The target, a YdhG-like domain-containing protein from Alloscardovia, had this sequence: MDFLPDDFAEYLEGSRVPDTTRELLREVLSWMCATHPELETRIAWNQPMFTHHGTFIAGFSASSKHLSFAPEVPVLEQLRSAFSERGYKCLKKTVNLPLSLSLPFDLLDEAVAAQMELKKDVTSFWLPSAK

The starting design was a 63-residue minibinder: RREEVRRRIEERLEREYRELVRNGEEDEFYDYIFELMQEYDESYFEEFNEAYEKFLEEIERRR

Here is the predicted structure of the unmutated complex.
Amino acid sequence: MDFLPDDFAEYLEGSRVPDTTRELLREVLSWMCATHPELETRIAWNQPMFTHHGTFIAGFSASSKHLSFAPEVPVLEQLRSAFSERGYKCLKKTVNLPLSLSLPFDLLDEAVAAQMELKKDVTSFWLPSAK
Amino acid sequence: RREEVRRRIEERLEREYRELVRNGEEDEFYDYIFELMQEYDESYFEEFNEAYEKFLEEIERRR
Repeated sequence: MDFLPDDFAEYLEGSRVPDTTRELLREVLSWMCATHPELETRIAWNQPMFTHHGTFIAGFSASSKHLSFAPEVPVLEQLRSAFSERGYKCLKKTVNLPLSLSLPFDLLDEAVAAQMELKKDVTSFWLPSAK
Repeated sequence: RREEVRRRIEERLEREYRELVRNGEEDEFYDYIFELMQEYDESYFEEFNEAYEKFLEEIERRR
């Protein structure tokens, strides 16, 4: 089932998503929902987000030239070289997913798994002391 | 108190956005948003969301 939640579907058709990256965002959100049905979904701070038992797992946003993918810093640091070796630009808290490259589904899946393991006993939305 | 938190978030968003635009680094704005979100406990989600939505409306109006 590649069905998106109603709020993601509405968000994707809204003016906040650039025309140039809308389909890329649809592809990654659809993949996330299909692959990780155990994650809850919400639109928060004008961004699609995936949570697990009330904790943040991953978020996505879209600019005109790329998406931004956000796990949390410890997971991003774990995967930084893997993303960088494939040509993705890694910032402090996000990874840019450009139109020019295929979506790195294997690394996204790895990041989600790492977030879920890291946060299995976390009860707050963000990682405590995540610096 | 909550009104002051909302106003502070609005000021930080405006300041950082202006800096990024000046430097041609608008692609870094969402990285900053994720950093800023993590400074606030989830009890402030509504205040953050209100400030962010107001900011986005302001940015769209300027274009």

The site was a face of target strands, including Gln47, Met49, Phe56, Gly59, Ser61 and Ala70, bordered by loops. The binder's second helix lay across it, with Phe34 on the strands, Asp31 against the target's Leu91 to Thr94 loop, and Met37 beside the target's Trp45 and Trp126. The binder's third helix also rested on Trp45 and reached the target's Asn46 and Arg16.

All structures and changes in binding described here were predicted by a computational model, and none was measured. Each step mutated the best design so far, called the incumbent, and was compared with it.

The first step, D27Q, left the ranking about where it was. The binder's Asp27 lay against the target's His66, and glutamine did the same, which suggested that this contact did not require a negative charge. The starting design remained the incumbent.

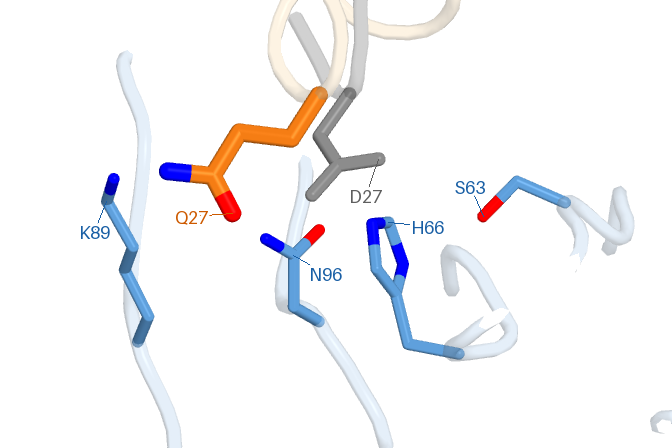
D27Q is shown near the target's His66 and Lys89, with the old side chain gray, the new one orange and target residues blue, as in all the close-ups. In every panel, a dashed line is a polar contact in that particular model; some don't hold up in repeat predictions, and the text doesn't count them.

F34W ranked better and was carried forward. The binder's Phe34 had rested on the target's Gln47, Phe56, Gly59, Ala70, Lys93 and Thr94. Tryptophan kept all of these but Lys93, reached Met49, Phe60 and Trp126, and formed a hydrogen bond to Ser61. Glycine and alanine leave room above a strand, and the larger indole ring probably filled it better while supplying an NH donor that phenylalanine lacks. Elsewhere, the binder's Glu28 gained a salt bridge to the target's Lys89.

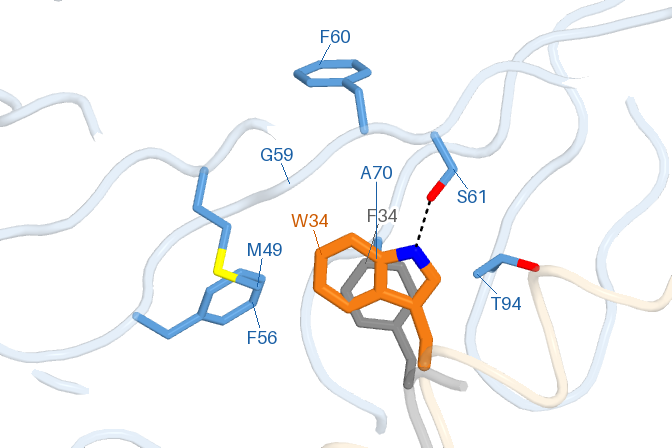
F34W is shown among the target's Met49, Phe56, Gly59, Ser61 and Ala70.

With F45M, the design was predicted to bind more tightly, and it became the incumbent. In the binder's third helix, phenylalanine and methionine both packed against the target's Ala44 and Trp45. A flexible side chain may have fitted that surface more closely, but the unchanged contacts did not explain the gain.

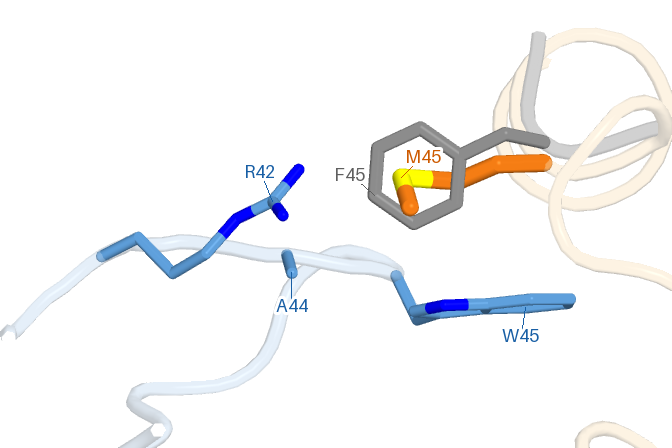
F45M is shown beside the target's Arg42, Ala44 and Trp45.

M37I ranked worse and was discarded. The binder's Met37 had touched the target's Trp45, Gln47 and Trp126, and its backbone had hydrogen-bonded to Trp126. Isoleucine still met both tryptophans but lost Gln47 and the hydrogen bond. Being shorter and branched near the backbone, it probably could not extend as far between the target's side chains.

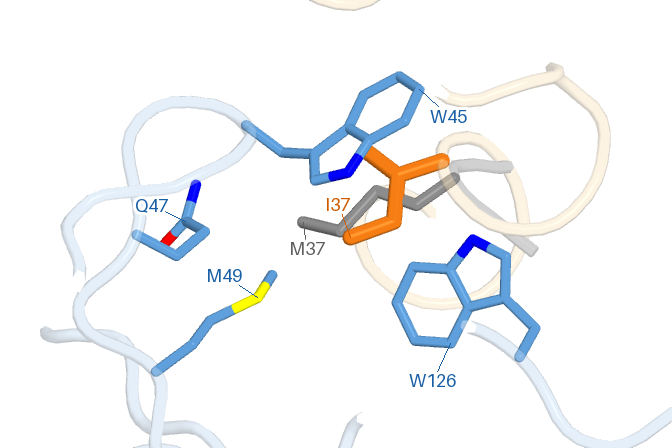
M37I is shown with the target's Trp45, Gln47, Met49 and Trp126.

Q38V/E53R was predicted to bind far more weakly and was not kept. Valine preserved the packing of the binder's Gln38 on the target's Trp126 but could not replace its hydrogen bond to Lys93. In the third helix, Glu53 had made a salt bridge with the target's Arg16 and a hydrogen bond to Asn46, whereas arginine found no lasting partner. Either mutation, or both, could have caused the drop.

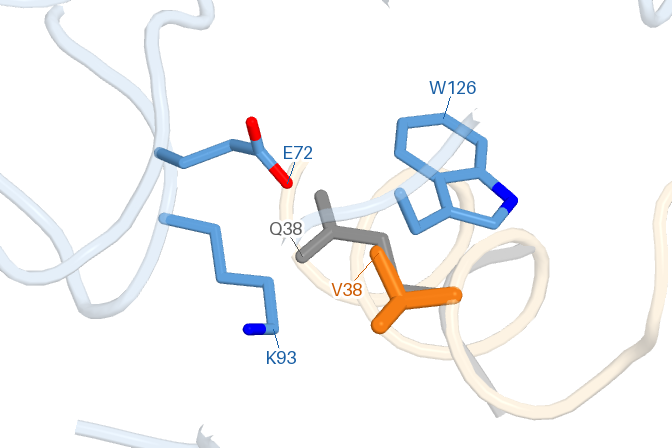
Q38V is shown near the target's Glu72, Lys93 and Trp126.

The next step, Y30L/D31E, ranked worse, and the incumbent stood. Leucine retained the contacts of the binder's Tyr30 with the target's Ser61 and Ser63 and added Ala62 and Ser68. Glutamate reproduced the hydrogen bonds of the binder's Asp31, to the backbone of the target's Lys92, Lys93 and Thr94 and to the Thr94 side chain. The binder's Met37, however, lost touch with the target's Gln47. A longer acid might have displaced the helix, or the aromatic ring might have been missed, but the pair did not separate these possibilities.

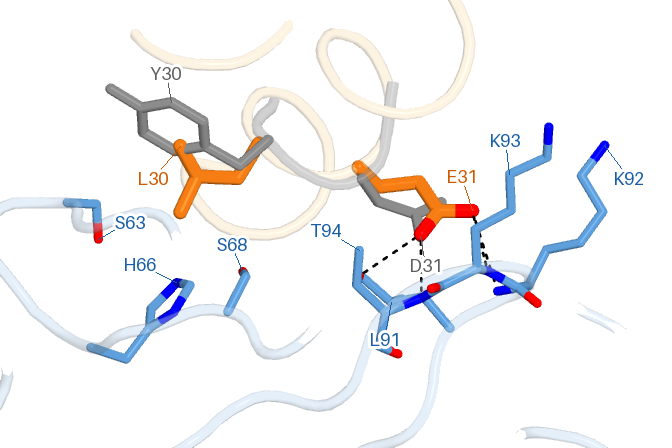
D31E and Y30L are shown with the target's Ser63, Ser68 and Leu91 to Thr94.

E39K made no appreciable difference to the ranking and was not adopted. Although it lay in the binder's second helix, position 39 had no steady contact with the target as either glutamate or lysine, so the reversed charge presumably had little to act on.

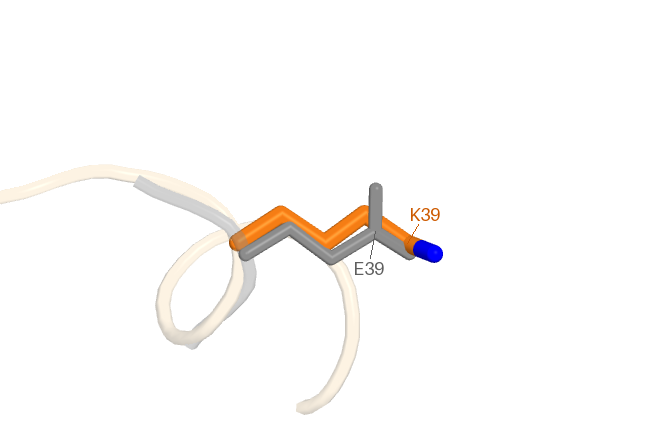
E39K is shown with no target residue close enough to be drawn.

Y30F/D41G ranked better, and both mutations entered the incumbent. Without the tyrosine hydroxyl, the binder's Phe30 still lay on the target's Ser61 and Ser63 and also met Ala62. In the loop after the second helix, Asp41 had only grazed the target's Trp45, and glycine grazed both Trp45 and Trp126. The binder's Asp27 and Glu28 now packed against the target's Lys89, and the backbone of Asp27 hydrogen-bonded to Asn96. In exchange, the binder lost the Met37 hydrogen bond to Trp126 and a salt bridge from Glu42 to the target's Arg42. A more flexible loop may have let the helix settle differently, though neither mutation could be credited alone.

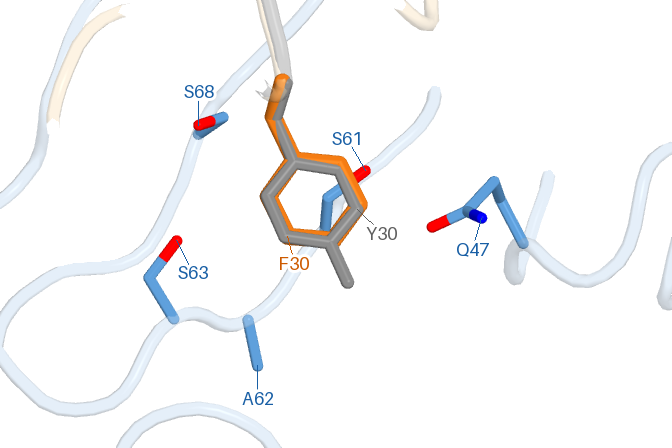
Y30F is shown beside the target's Ser61, Ala62 and Ser63.

M37I, tried on this newer incumbent, again ranked worse and was set aside. Isoleucine held the target's Trp45, Met49 and Trp126 but once more failed to reach Gln47. New hydrogen bonds from the binder's Gly41 and Asn49 did not compensate. The same loss in two backgrounds strengthened the inference that methionine's reach mattered.

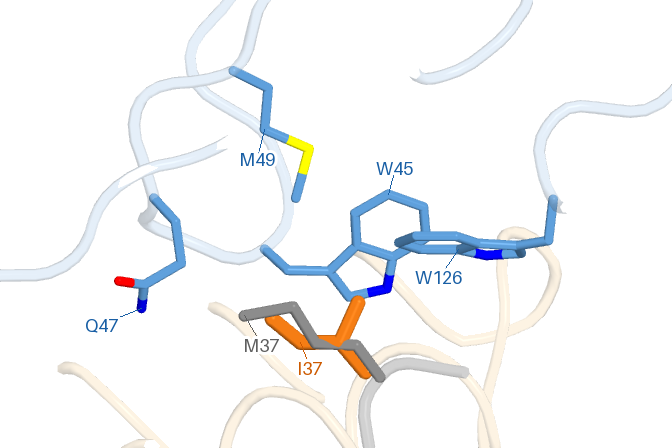
M37I is shown in the newer background with the target's Trp45, Gln47, Met49 and Trp126.

D31Y ranked far worse and was rejected. The model could no longer place the binder with confidence, so no new contacts could be described. The binder's Asp31 had gathered hydrogen bonds from the backbone of the target's Lys92 to Thr94. A small carboxylate suits a loop that presents backbone NH groups, and a bulky ring probably could neither fit there nor replace those bonds.

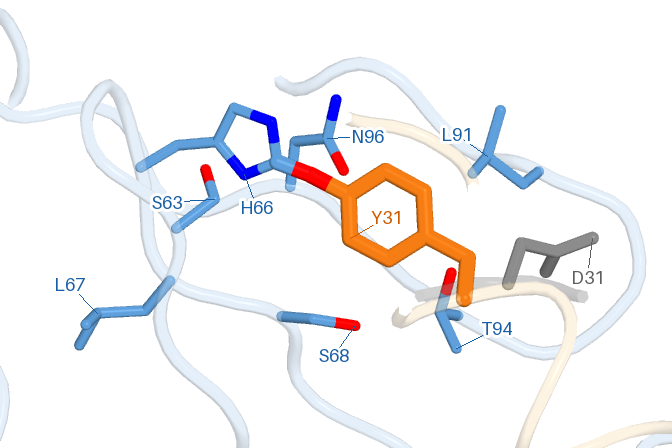
D31Y is shown with the target's His66, Leu91, Thr94 and Asn96.

For D31H/Q38F, predicted binding was far weaker, and the incumbent was retained. The binder shifted on the target: His31 left the Lys92 loop and hydrogen-bonded instead to Ser61, Ser63, Ser68 and the backbone of His66. The binder's Phe38 gave up glutamine's hydrogen bond to Lys93 and spread onto the target's Phe56, Ala70 and Glu72, while Asp27 lost Lys89 and Asn96. Many new contacts thus failed to make up for the old ones. The result fitted an anchoring role for Asp31, although Q38F may have contributed.

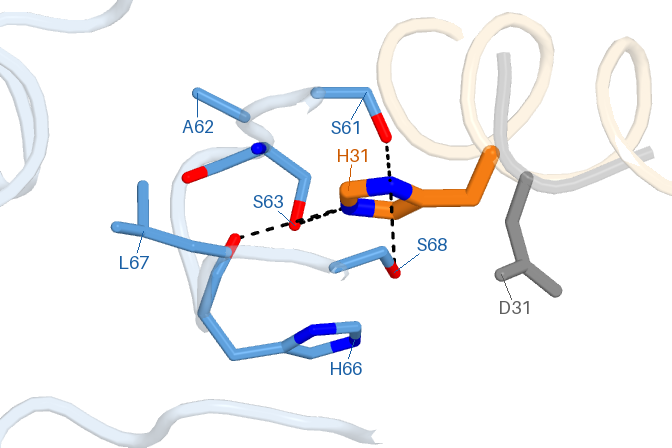
D31H is shown near the target's Ser61, Ser63, His66 and Ser68, with the old binder laid onto the new pose.

E28I ranked worse and went no further. The binder's Glu28 had packed against the target's Lys89 and Leu91 and formed a salt bridge with the lysine. Isoleucine only brushed Leu91, and the binder's Asp27 lost its hydrogen bond to Asn96. Despite the nearby leucine, the position appeared to suit a long acid better than a hydrophobic group.

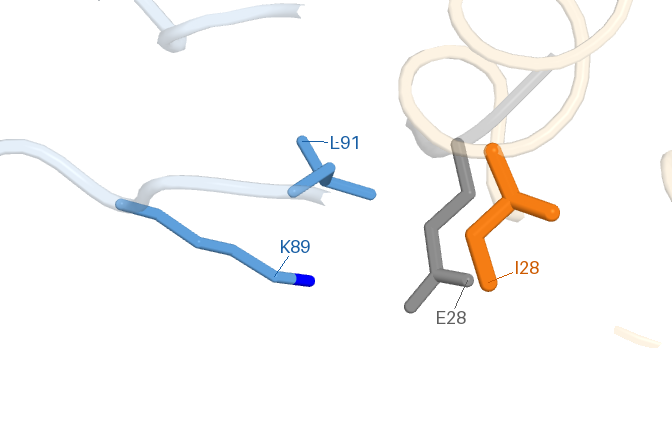
E28I is shown beside the target's Lys89 and Leu91.

E25K/Y32F was predicted to bind more tightly and replaced the incumbent. Neither position 25, in the loop before the binder's second helix, nor position 32, within that helix, touched the target steadily before or after. The only contact change was that the binder's Asp27 stopped packing on the target's Lys89. The contacts therefore offered no explanation, and the benefit could not be assigned to either mutation.

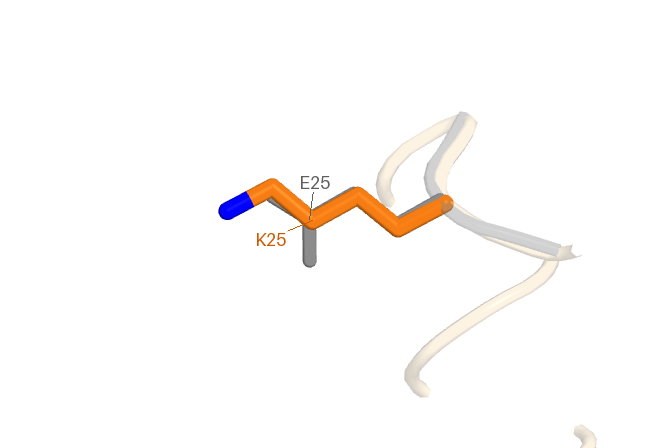
E25K is shown with no target residue near enough to appear.

G41W/E53R ranked far worse and was dropped. In place of the binder's Gly41, tryptophan packed against the target's Ala44, Trp45, Met49, Phe125 and Trp126, but the binder's Glu42 lost Trp45 and Phe125, and Met37 lost Gln47. Glu53 had by then only skimmed the target's Arg16 and Asn46, and arginine brought a like charge close to Arg16. Crowding at the loop and charge repulsion were both plausible causes. Both designs carrying E53R had fared badly, but neither tested it alone.

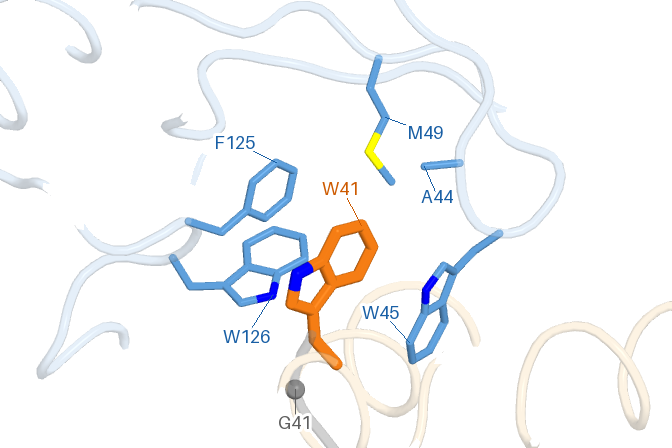
G41W is shown among the target's Trp45, Met49, Phe125 and Trp126.

With M37Q, predicted binding weakened, so methionine stayed. The binder's Gln37 touched the target's Trp45 and hydrogen-bonded to Gln47 but no longer packed on Met49 or Trp126. Glutamine has roughly methionine's length with a polar tip, while isoleucine is nonpolar but shorter. Together they suggested that the position needed both reach and hydrophobicity.

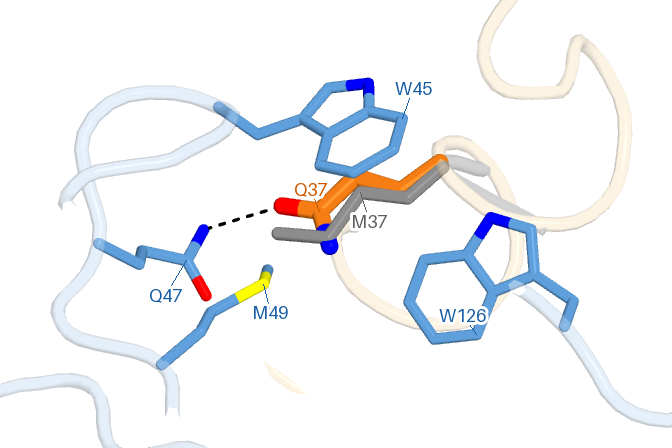
M37Q is shown with the target's Trp45, Gln47, Met49 and Trp126.

F48V ranked far worse and was not carried forward. Valine still touched the target's Trp45, as the binder's Phe48 had, but the binder's Met37 lost Trp126 and its Met45 lost Ala44. The large ring had probably both covered Trp45 and supported the neighboring side chains. Valine is also a poor helix former, which may have added to the cost.

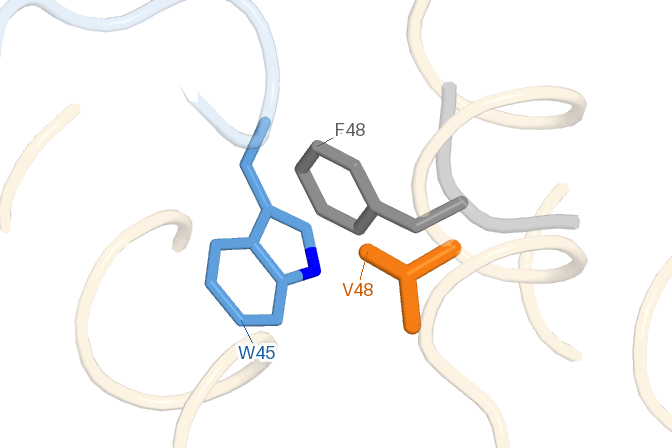
F48V is shown against the target's Trp45.

E28D ranked worse, leaving the incumbent in place. The binder's Asp28 kept the salt bridge to the target's Lys89 and the contact with Leu91, but no longer packed along the lysine. Its neighbor Asp27 lost both a salt bridge to Lys89 and the hydrogen bond to Asn96. Taken with E28I, this implied that glutamate's length mattered as well as its charge.

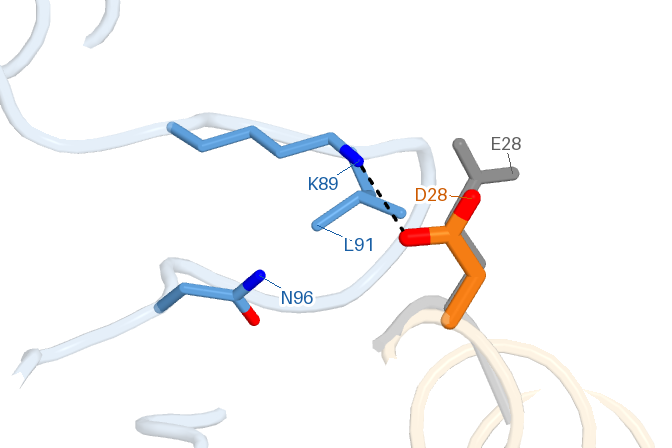
E28D is shown near the target's Lys89, Leu91 and Asn96.

The best design overall carried E25K/Y30F/Y32F/F34W/D41G/F45M. It ranked far better than the start and had a confidently predicted interface. Its sequence was: RREEVRRRIEERLEREYRELVRNGKEDEFFDFIWELMQEYGESYMEEFNEAYEKFLEEIERRR

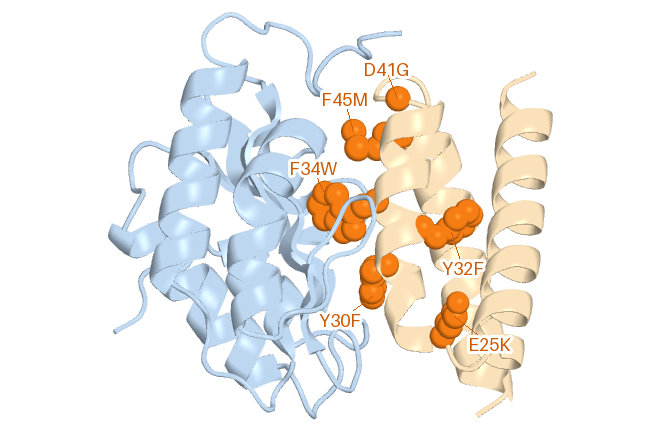
The whole final complex is shown with the target pale blue, the binder pale orange and the side chains that differ from the start as orange spheres.

Against this target, the predictions favored a helix held by two side chains: a tryptophan at binder position 34, lying over the target's Gly59 and Ala70 and bonding to Ser61, and an aspartate at 31, engaging the backbone of the target's Lys92 to Thr94. Around the target's Trp45, they favored a long, unbranched, nonpolar side chain at 37, methionine at 45 and a large ring at 48. The target's lysines were met by polar binder residues, with Glu28 at Lys89, Glu35 at Lys92 and Gln38 at Lys93, though position 35 was never varied. Phe30 and Gly41 were favored as a pair, as were Lys25 and Phe32 away from the interface.

The predictions argued against a ring at 31, a shorter or nonpolar residue at 28, a branched or polar one at 37, and a small one at 48. Less certainly, because these came only in pairs, they argued against replacing Gln38, adding bulk at 41, or placing a positive charge at 53 near the target's Arg16.